Interviewer: The target is the S1/P1 nuclease from Microbulbifer celer, possibly just one domain of it: NSPDLVEHDNITQSQVAKFSVPLQCVLQAIHHYRARLADGRLSERERGEALLFLTHFVEDLHQPMHAGLREDRGGNDVAVTFFGEETNLHALWDTQLPERFINDWQVYAAQQPANITGSEQADWVASTPIEWLAESHGFAHNNAYVLRRELGQEYLEANRPVVEQRLRQGGVRLAAVIERALSKAD

The starting design is a 65-residue minibinder: MSKLEIKKKYFILFLKIALAYVKKNKTKKNKEKIISIISEILEGIKNTEDFEKLSKFGEKILKKK

Co-folded model of the target and the binder:
């Protein structure tokens, strides 16, 4: 059902074991769907589907808890409250954290490109999917995992910039992947 | 708001940021094709059933989140 997967170089077995997301499958899926998007012989529908899956997996690599610890299932097993509401750390980053500061998601999306500098664009497009995963793990480790159970304003203020950066990085990187794929299909 | 609805909003957010980035790039080859493809996907995911099918397939590939 899945396409044939290609082994990813330069990552050790110990690094694979510590991520909550099967690194080999996600990185290989990105390579596969980039190739399908780049295949000028495929229909627009088939290439559109490839873009949909690319978007999904690029998005996954830009949510820090998707690169969280395997033993707690990326924070799913870490019970917390957020402004008094029960949740878990994984769901917090998937849902409650962005919901707290995004009111109109369409308007919010339209505003984000203005916050991306030329140097940021250059830096972000020069990186690779394995680096994106490592970045998310770093944010999970350094920012998302905390010792306190009751999270509120301090956690929001500390981590809103991380959420916003990852969203912008994900969008820019997705566009770069698409652009490169379509350039090859010519 | 359901988990699926939030995932869909995130998905739309990433696509719209990508679209805006492409629109800014005046000198890039295939700009109009990229805009067309992204716009088609944005139109297509208005149907929740299509998004569920693709999201479920993506989750299967991820295995053991």
């Amino acid at each position: 059902n899945s396409p044939d997967l290609v082994e990813h170089d330069n990552i050790t077995q110990s690094q694979v074991a510590k991520f909550s997301v099967p690194l080999q499958c996600v990185l290989q899926a990105i390579h596969h769907y980039r190739a399908r998007l780049a295949d000028g012989r495929l229909s627009e529908r088939e290439r559109g589907e490839a873009l949909l899956f690319l978007t999904h997996f690029v998005e996954d690599l830009h949510q820090p808890m998707h690169a969280g610890l395997r033993e707690d299932r990326g924070g799913n097993d870490v019970a917390v409250t957020f402004f008094g509401e029960e949740t878990n750390l994984h769901a917090l980053w998937d849902t409650q954290l962005p919901e707290r500061f995004i009111n109109d998601w369409q308007v919010y999306a339209a505003q984000q490109p203005a916050n991306i500098t030329g140097s940021e664009q250059a830096d972000w497009v020069a990186s690779t999917p394995i680096e994106w995963l490592a970045e998310s793990h770093g944010f999970a480790h350094n920012n998302a995992y905390v010792l306190r159970r009751e999270l509120g304003q301090e956690y929001l203020e500390a981590n809103r910039p991380v959420v916003e950066q990852r969203l912008r990085q994900g969008g820019v990187r997705l566009a770069a992947v698409i652009e490169r794929a379509l350039s090859k299909a010519d | 708001m359901s988990k699926l609805e939030i995932k869909k909003k995130y998905f739309i957010l990433f696509l719209k940021i990508a679209l805006a980035y492409v629109k800014k790039n005046k000198t890039k080859k295939n700009k109009e094709k990229i805009i067309s493809i992204i716009s088609e996907i944005l139109e297509g995911i208005k149907n929740t059933e299509d998004f569920e099918k693709l999201s479920k397939f993506g989750e299967k590939i991820l295995k053991k989140k």

Where do they meet?

Designer: On a largely helical surface. The binder's first helix lies along target Trp105, Leu167, Gly171 and Ala175, its second meets Leu51, Leu52 and Leu182, and its third reaches Phe53 and Phe57. All structures and effects on binding here are model predictions, with no assay behind them. Each step makes replacements in the baseline, the best binder so far; the contact partners I name belong to the target.

Interviewer: We begin with Ile17→Met + Lys28→Leu + Ser55→Gly. Ile17 rests against target Gln112 and Gly171, while Lys28 grazes Glu179 and Ser55 grazes His56. What happens?

Designer: Predicted binding is about the same, so the baseline stays. Met17 reaches Ala109, Leu167 and Arg168, Leu28 meets Glu179, and Gly55 has no steady partner. The binder also shifts, with losses elsewhere that may offset the gains.

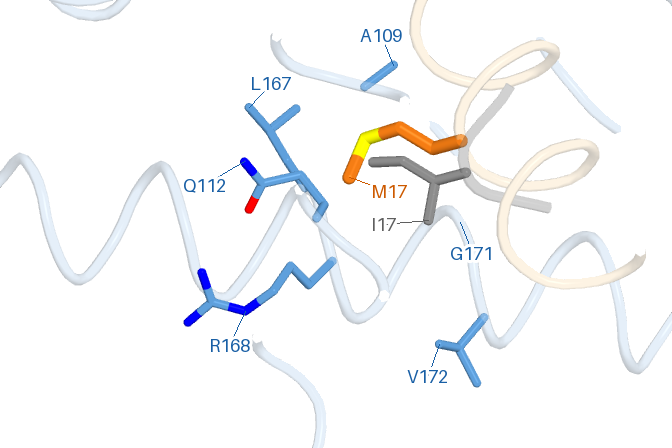
Ile17→Met near target Gln112, Leu167 and Gly171; in close-ups the old side chain is gray, the new one orange and target residues blue. Dashes in these pictures mark polar contacts in a single prediction; the discussion ignores those that don't recur across predictions.

Interviewer: And Ala18→Ile + Leu62→Phe + Lys64→Val? Ala18 sits against target Leu174 and Ala175, Leu62 touches Phe57, and Lys64 brushes Ser20 and Pro22.

Designer: Predicted binding is weaker. Ile18 adds Gly171, Phe62 adds Val26 and Asp60, and Val64 makes no lasting contact. Binder Ile38 loses Ile178, so added bulk may disturb the fit, though no single replacement can be blamed.

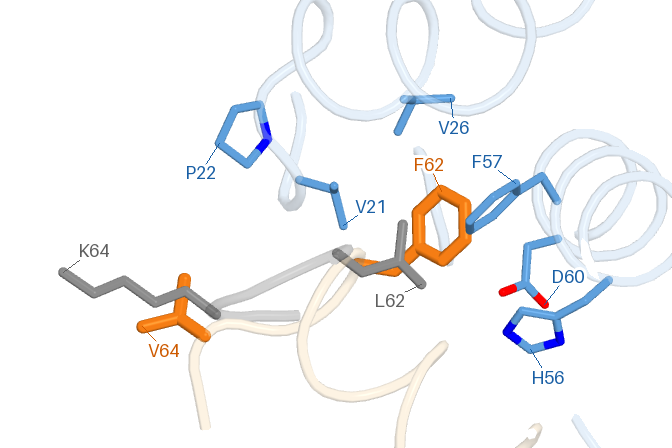
Leu62→Phe and Lys64→Val with target Pro22, Val26, Phe57 and Asp60.

Interviewer: What about Leu13→Met + Ala18→Met? Leu13 contacts target Tyr108, Ala109 and Leu167; Ala18 again faces Leu174 and Ala175.

Designer: This too gives weaker predicted binding. Met13 trades Ala109 for Ile102 and Trp105, and Met18 adds Gly171. Once more a larger residue 18 accompanies binder Ile38 leaving Ile178, suggesting little spare room there.

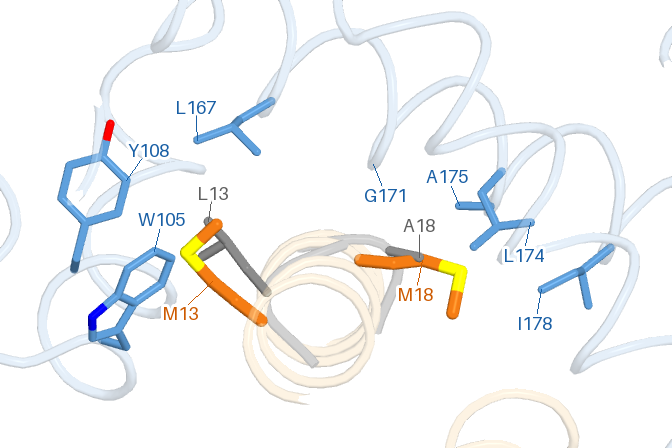
Leu13→Met and Ala18→Met with target Trp105, Leu167, Leu174 and Ala175.

Interviewer: Next is Ala18→Glu + Val22→Ile. Ala18 has the same neighbors, and Val22 only skims target Ala175.

Designer: Predicted binding is far weaker, and the binder cannot be placed reliably, so there are no contacts to read. A charged side chain pushed into a snug nonpolar spot is the likely cause, although Ile22 may contribute.

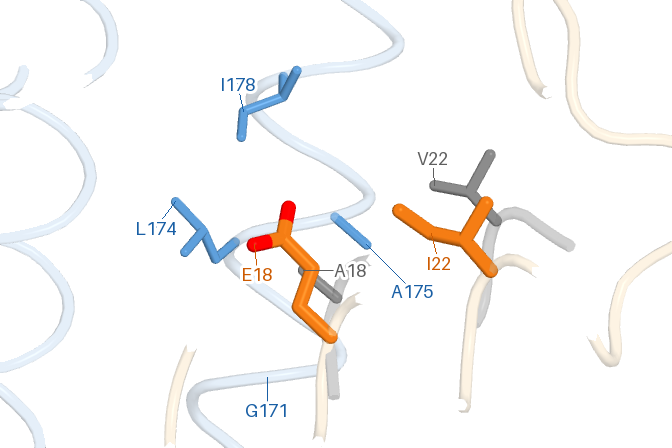
Ala18→Glu and Val22→Ile near target Gly171, Leu174, Ala175 and Ile178.

Interviewer: How does Lys7→Met + Phe14→Trp fare? Lys7 hardly reaches target Glu59, while Phe14 lies against Glu59, His62, Leu167 and Gly170.

Designer: There is no real change in predicted binding. Met7 finds no steady partner, and Trp14 keeps those neighbors except His62. The larger ring seems tolerated without adding anything.

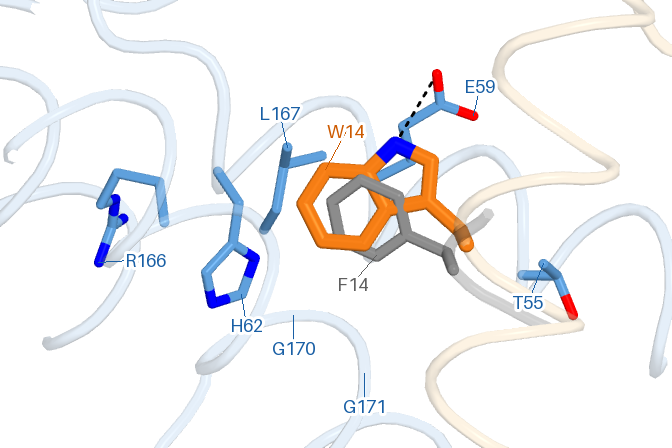
Phe14→Trp among target Glu59, His62, Leu167 and Gly170.

Interviewer: And Lys9→Leu + Phe14→Leu, where Lys9 leans on target Trp105 and Phe14 sits as before?

Designer: Predicted binding holds level. Leu9 still meets Trp105, and Leu14 touches Val58, Glu59 and Gly170. Position 14 apparently accepts nonpolar side chains with or without a ring. We still have the starting design as baseline.

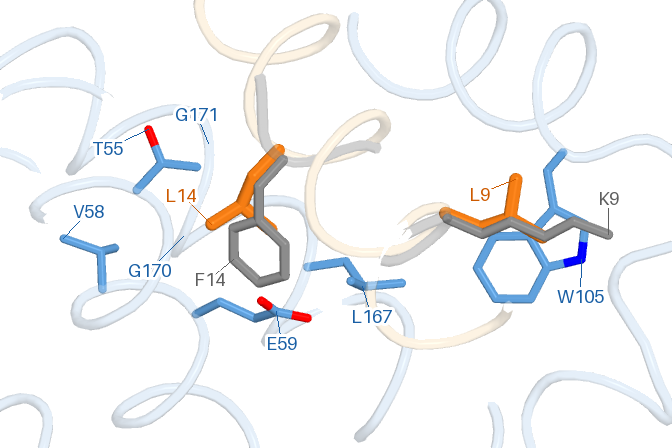
Phe14→Leu and Lys9→Leu with target Val58, Glu59, Trp105 and Gly170.

Interviewer: Now Tyr10→Lys + Leu62→Ser. Tyr10 contacts target Pro98, Trp105 and Leu167, and Leu62 contacts Phe57.

Designer: Predicted binding is stronger, and this becomes the baseline. Lys10 stays against Trp105 and hydrogen-bonds to the Asp94 backbone, while Ser62 hydrogen-bonds to Asp60. Both positions lie near acidic target residues, which plausibly suit polar partners, but their contributions cannot be separated.

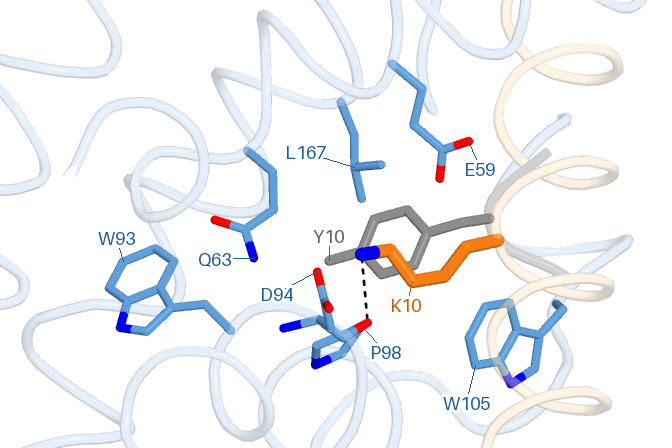
Tyr10→Lys near target Glu59, Asp94, Pro98 and Trp105.

Interviewer: What of Asn25→Asp + Glu40→Arg? Asn25 hydrogen-bonds to target Gln121, and Glu40 sits near the like charge of Glu44.

Designer: Predicted binding is essentially unchanged, so neither is kept. Arg40 forms a salt bridge with Glu44, but Asp25 loses the hydrogen bond. These may cancel, or water may screen the charges enough that they matter little.

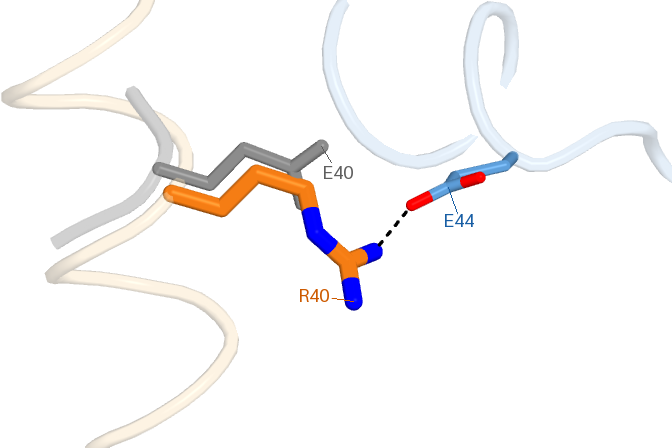
Glu40→Arg beside target Glu44.

Interviewer: Then Ile6→Met + Ile45→Met, with Ile6 on target Thr95 and Ile45 on Leu52?

Designer: The pair leaves predicted binding about where it is. Met6 extends to Glu99 and Trp105, while Met45 nearly loses Leu52, so a gain in one place may balance a loss in the other.

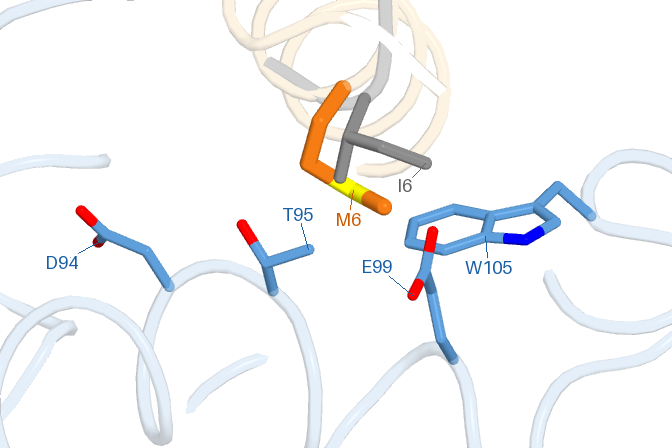
Ile6→Met with target Thr95, Glu99 and Trp105.

Interviewer: Consider Met1→Asn + Ile17→Asn. Met1 brushes target Glu99, and Ile17 now touches Ala109, Gln112 and Leu167.

Designer: Predicted binding comes out weaker. Asn1 has no steady contact, and Asn17 retains only Gln112. Since Met1 touches so little, I suspect position 17, where the amide gives up nonpolar contact without gaining a hydrogen bond.

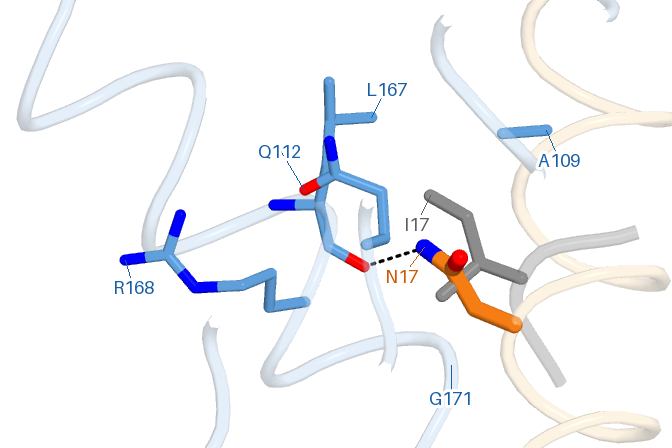
Ile17→Asn near target Ala109, Gln112 and Leu167.

Interviewer: What follows from Ile6→Leu + Leu54→Phe? Ile6 meets target Thr95, and Leu54 meets Leu52 and Phe53.

Designer: Much the same predicted binding, and the baseline stands. Leu6 adds Glu99 and Phe54 adds His56, while binder Lys10 loses Trp105. Reaching additional neighbors need not mean a better fit.

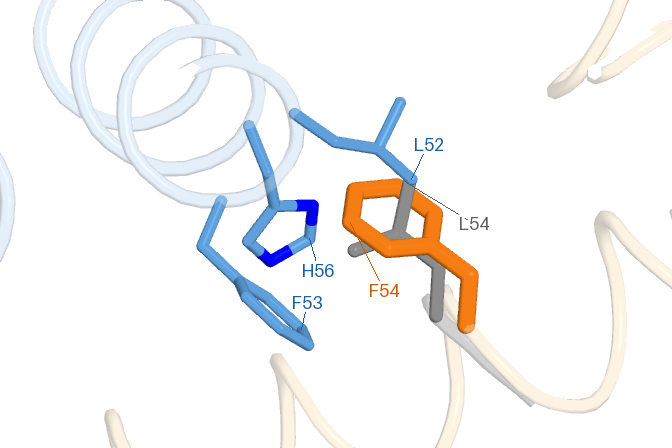
Leu54→Phe with target Leu52, Phe53 and His56.

Interviewer: Next, Tyr21→Met + Gly58→Ala. Tyr21 hydrogen-bonds to target Gln121 and lies against Val172 and Ala175; Gly58 scarcely touches His56 and Phe57.

Designer: Predicted binding becomes stronger, and both carry forward. Met21 gives up the hydrogen bond but settles among Pro113, Ile116, Val172 and Ala175, a nonpolar patch suited to its flexible chain. Ala58 nestles against Phe53, His56 and Phe57, and alanine also favors helices more than glycine does. Either could explain the gain.

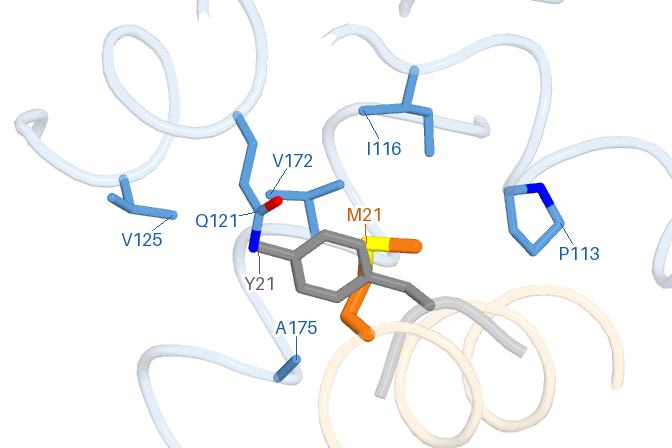
Tyr21→Met among target Pro113, Ile116, Gln121, Val172 and Ala175.

Interviewer: And Lys9→Leu + Ile17→Thr + Lys28→Leu? Lys9 rests on target Trp105, Ile17 on Gln112 and Gly171, and Lys28 grazes Glu179.

Designer: Stronger predicted binding makes this the new baseline. Leu9 keeps Trp105, Leu28 lies against Glu179, and Thr17 hydrogen-bonds to Gln112 while staying on Gly171. Unlike asparagine, threonine keeps isoleucine's branched shape, which may let it serve both neighbors. Both leucines appear earlier in neutral steps, pointing toward Thr17 without isolating it.

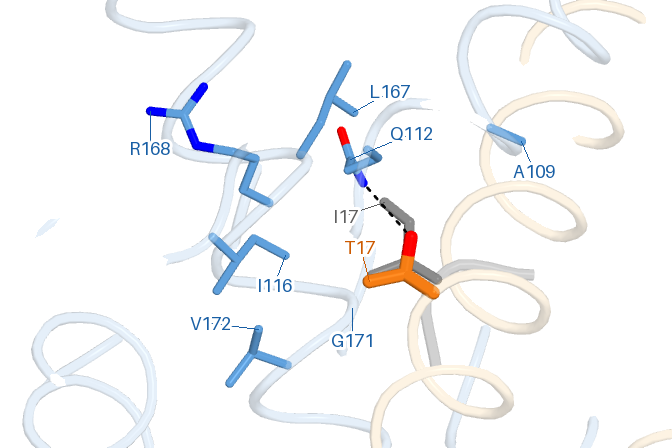
Ile17→Thr with target Gln112 and Gly171.

Interviewer: How about Ile41→Ala + Leu54→Val? Ile41 faces target Gly48, Leu51 and Leu52, and Leu54 touches Leu52 and Phe53.

Designer: Predicted binding is stronger, so both join the baseline. Ala41 keeps the same neighbors, and Val54 meets Glu49 and Phe53. Elsewhere, binder Lys10 gains a salt bridge with Glu59 and Lys7 a hydrogen bond to His56, though Lys3 loses its bridge to Asp94. Smaller side chains may let the helices seat more comfortably.

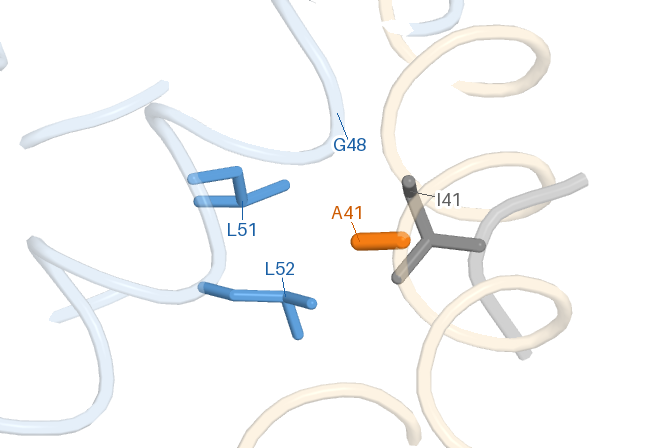
Ile41→Ala against target Gly48, Leu51 and Leu52.

Interviewer: Now Leu13→Trp + Leu28→Lys. Leu13 contacts target Tyr108, Ala109, Gln112 and Leu167, and Leu28 contacts Glu179.

Designer: The result is weaker predicted binding. Trp13 adds Trp105, Arg168 and a hydrogen bond to the Leu167 backbone, and Lys28 still meets Glu179. However, binder Phe14 loses Val58 and Leu15 loses Leu174. The big ring may displace its neighbors, though losing Leu28 could also matter.

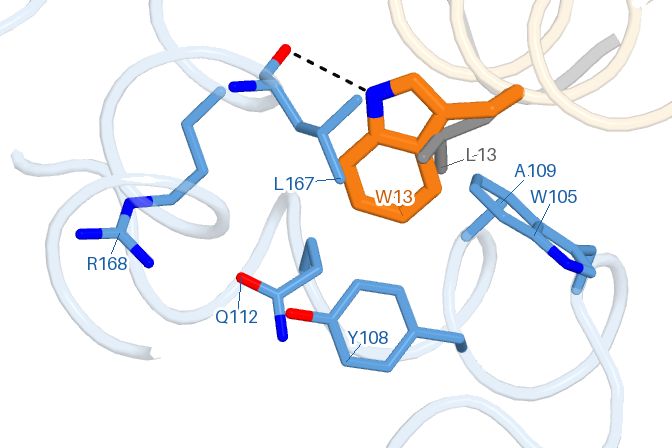
Leu13→Trp among target Trp105, Tyr108, Leu167 and Arg168.

Interviewer: What about Leu9→Lys + Lys33→Ile? Leu9 is on target Trp105; Lys33 forms a salt bridge with Asp186 but sits near the positive Arg47.

Designer: Predicted binding hardly moves. Lys9 keeps Trp105, probably through its hydrocarbon stem, and Ile33 touches Glu44. Removing an attraction and a repulsion together may come out even.

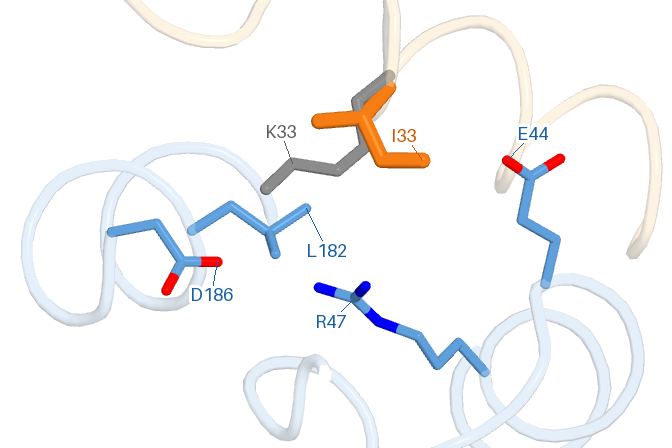
Lys33→Ile near target Glu44, Arg47 and Asp186.

Interviewer: And Leu13→Ile + Glu40→Leu? Leu13 has the neighbors just described, and Glu40 lies against target Glu44.

Designer: Again, predicted binding is similar. Ile13 keeps leucine's partners and adds Trp105, and Leu40 stays against Glu44. Position 13 seems to accept a branched residue of equal size, while removing the repulsion at 40 brings no evident benefit.

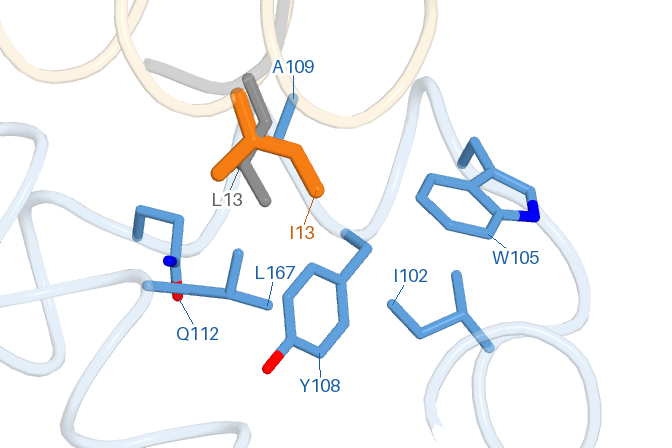
Leu13→Ile with target Trp105, Tyr108, Ala109, Gln112 and Leu167.

Interviewer: Then Lys7→Arg + Phe14→Leu. Lys7 hydrogen-bonds to target His56, and Phe14 touches Thr55, Val58, Glu59, Leu167 and Gly170.

Designer: Predicted binding stays about level, so the baseline remains. Arg7 has no steady partner, and Leu14 keeps Thr55, Glu59 and Gly170. The contacts do not explain why these losses cost so little, but position 14 again looks tolerant.

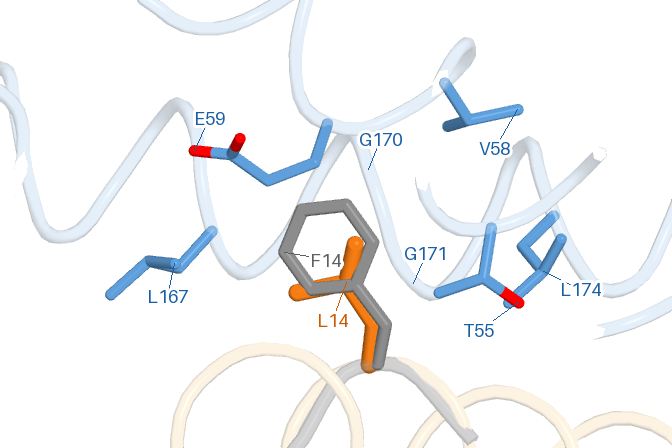
Phe14→Leu with target Thr55, Val58, Glu59, Leu167 and Gly170.

Interviewer: Which design is best overall?

Designer: The one carrying Lys9→Leu + Tyr10→Lys + Ile17→Thr + Tyr21→Met + Lys28→Leu + Ile41→Ala + Leu54→Val + Gly58→Ala + Leu62→Ser. Its predicted binding is far stronger than the starting design's, and its interface is modelled with confidence.

Its sequence is: MSKLEIKKLKFILFLKTALAMVKKNKTLKNKEKIISIISEALEGIKNTEDFEKVSKFAEKISKKK

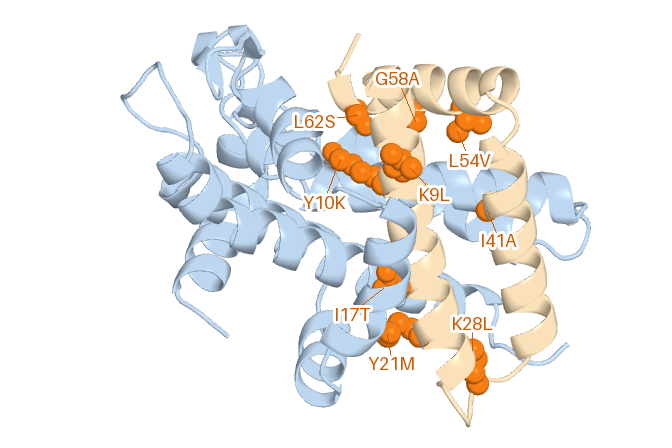
The whole final complex, with the target pale blue, the binder pale orange and side chains that differ from the start as orange spheres.

Interviewer: So what does this target want from a binder?

Designer: The predictions favor a closely fitted, mostly nonpolar face, with the caveat that every replacement comes with others. On the binder's first helix, that means Phe11 against target Leu52 and His56, leucine or isoleucine at 13 by Tyr108 and Leu167, a sizable hydrophobic residue at 14 by Gly170, and methionine at 21 between Pro113 and Val172. Threonine suits 17, although its hydrogen bond to Gln112 does not persist in the final model.

Small side chains are favored where helices approach closely: binder Ala18 against target Leu174 and Ala175, Ala41 against Gly48, and Val54 and Ala58 against Phe53. Polar partners suit the acidic spots, with binder Lys10 reaching target Glu59 and the Asp94 backbone, and Ser62 reaching Asp60.

Changing the charges at binder positions 33 and 40 shows little predicted benefit. The predictions argue against asparagine at 17, tryptophan or methionine at 13, and above all anything bulky or charged at 18.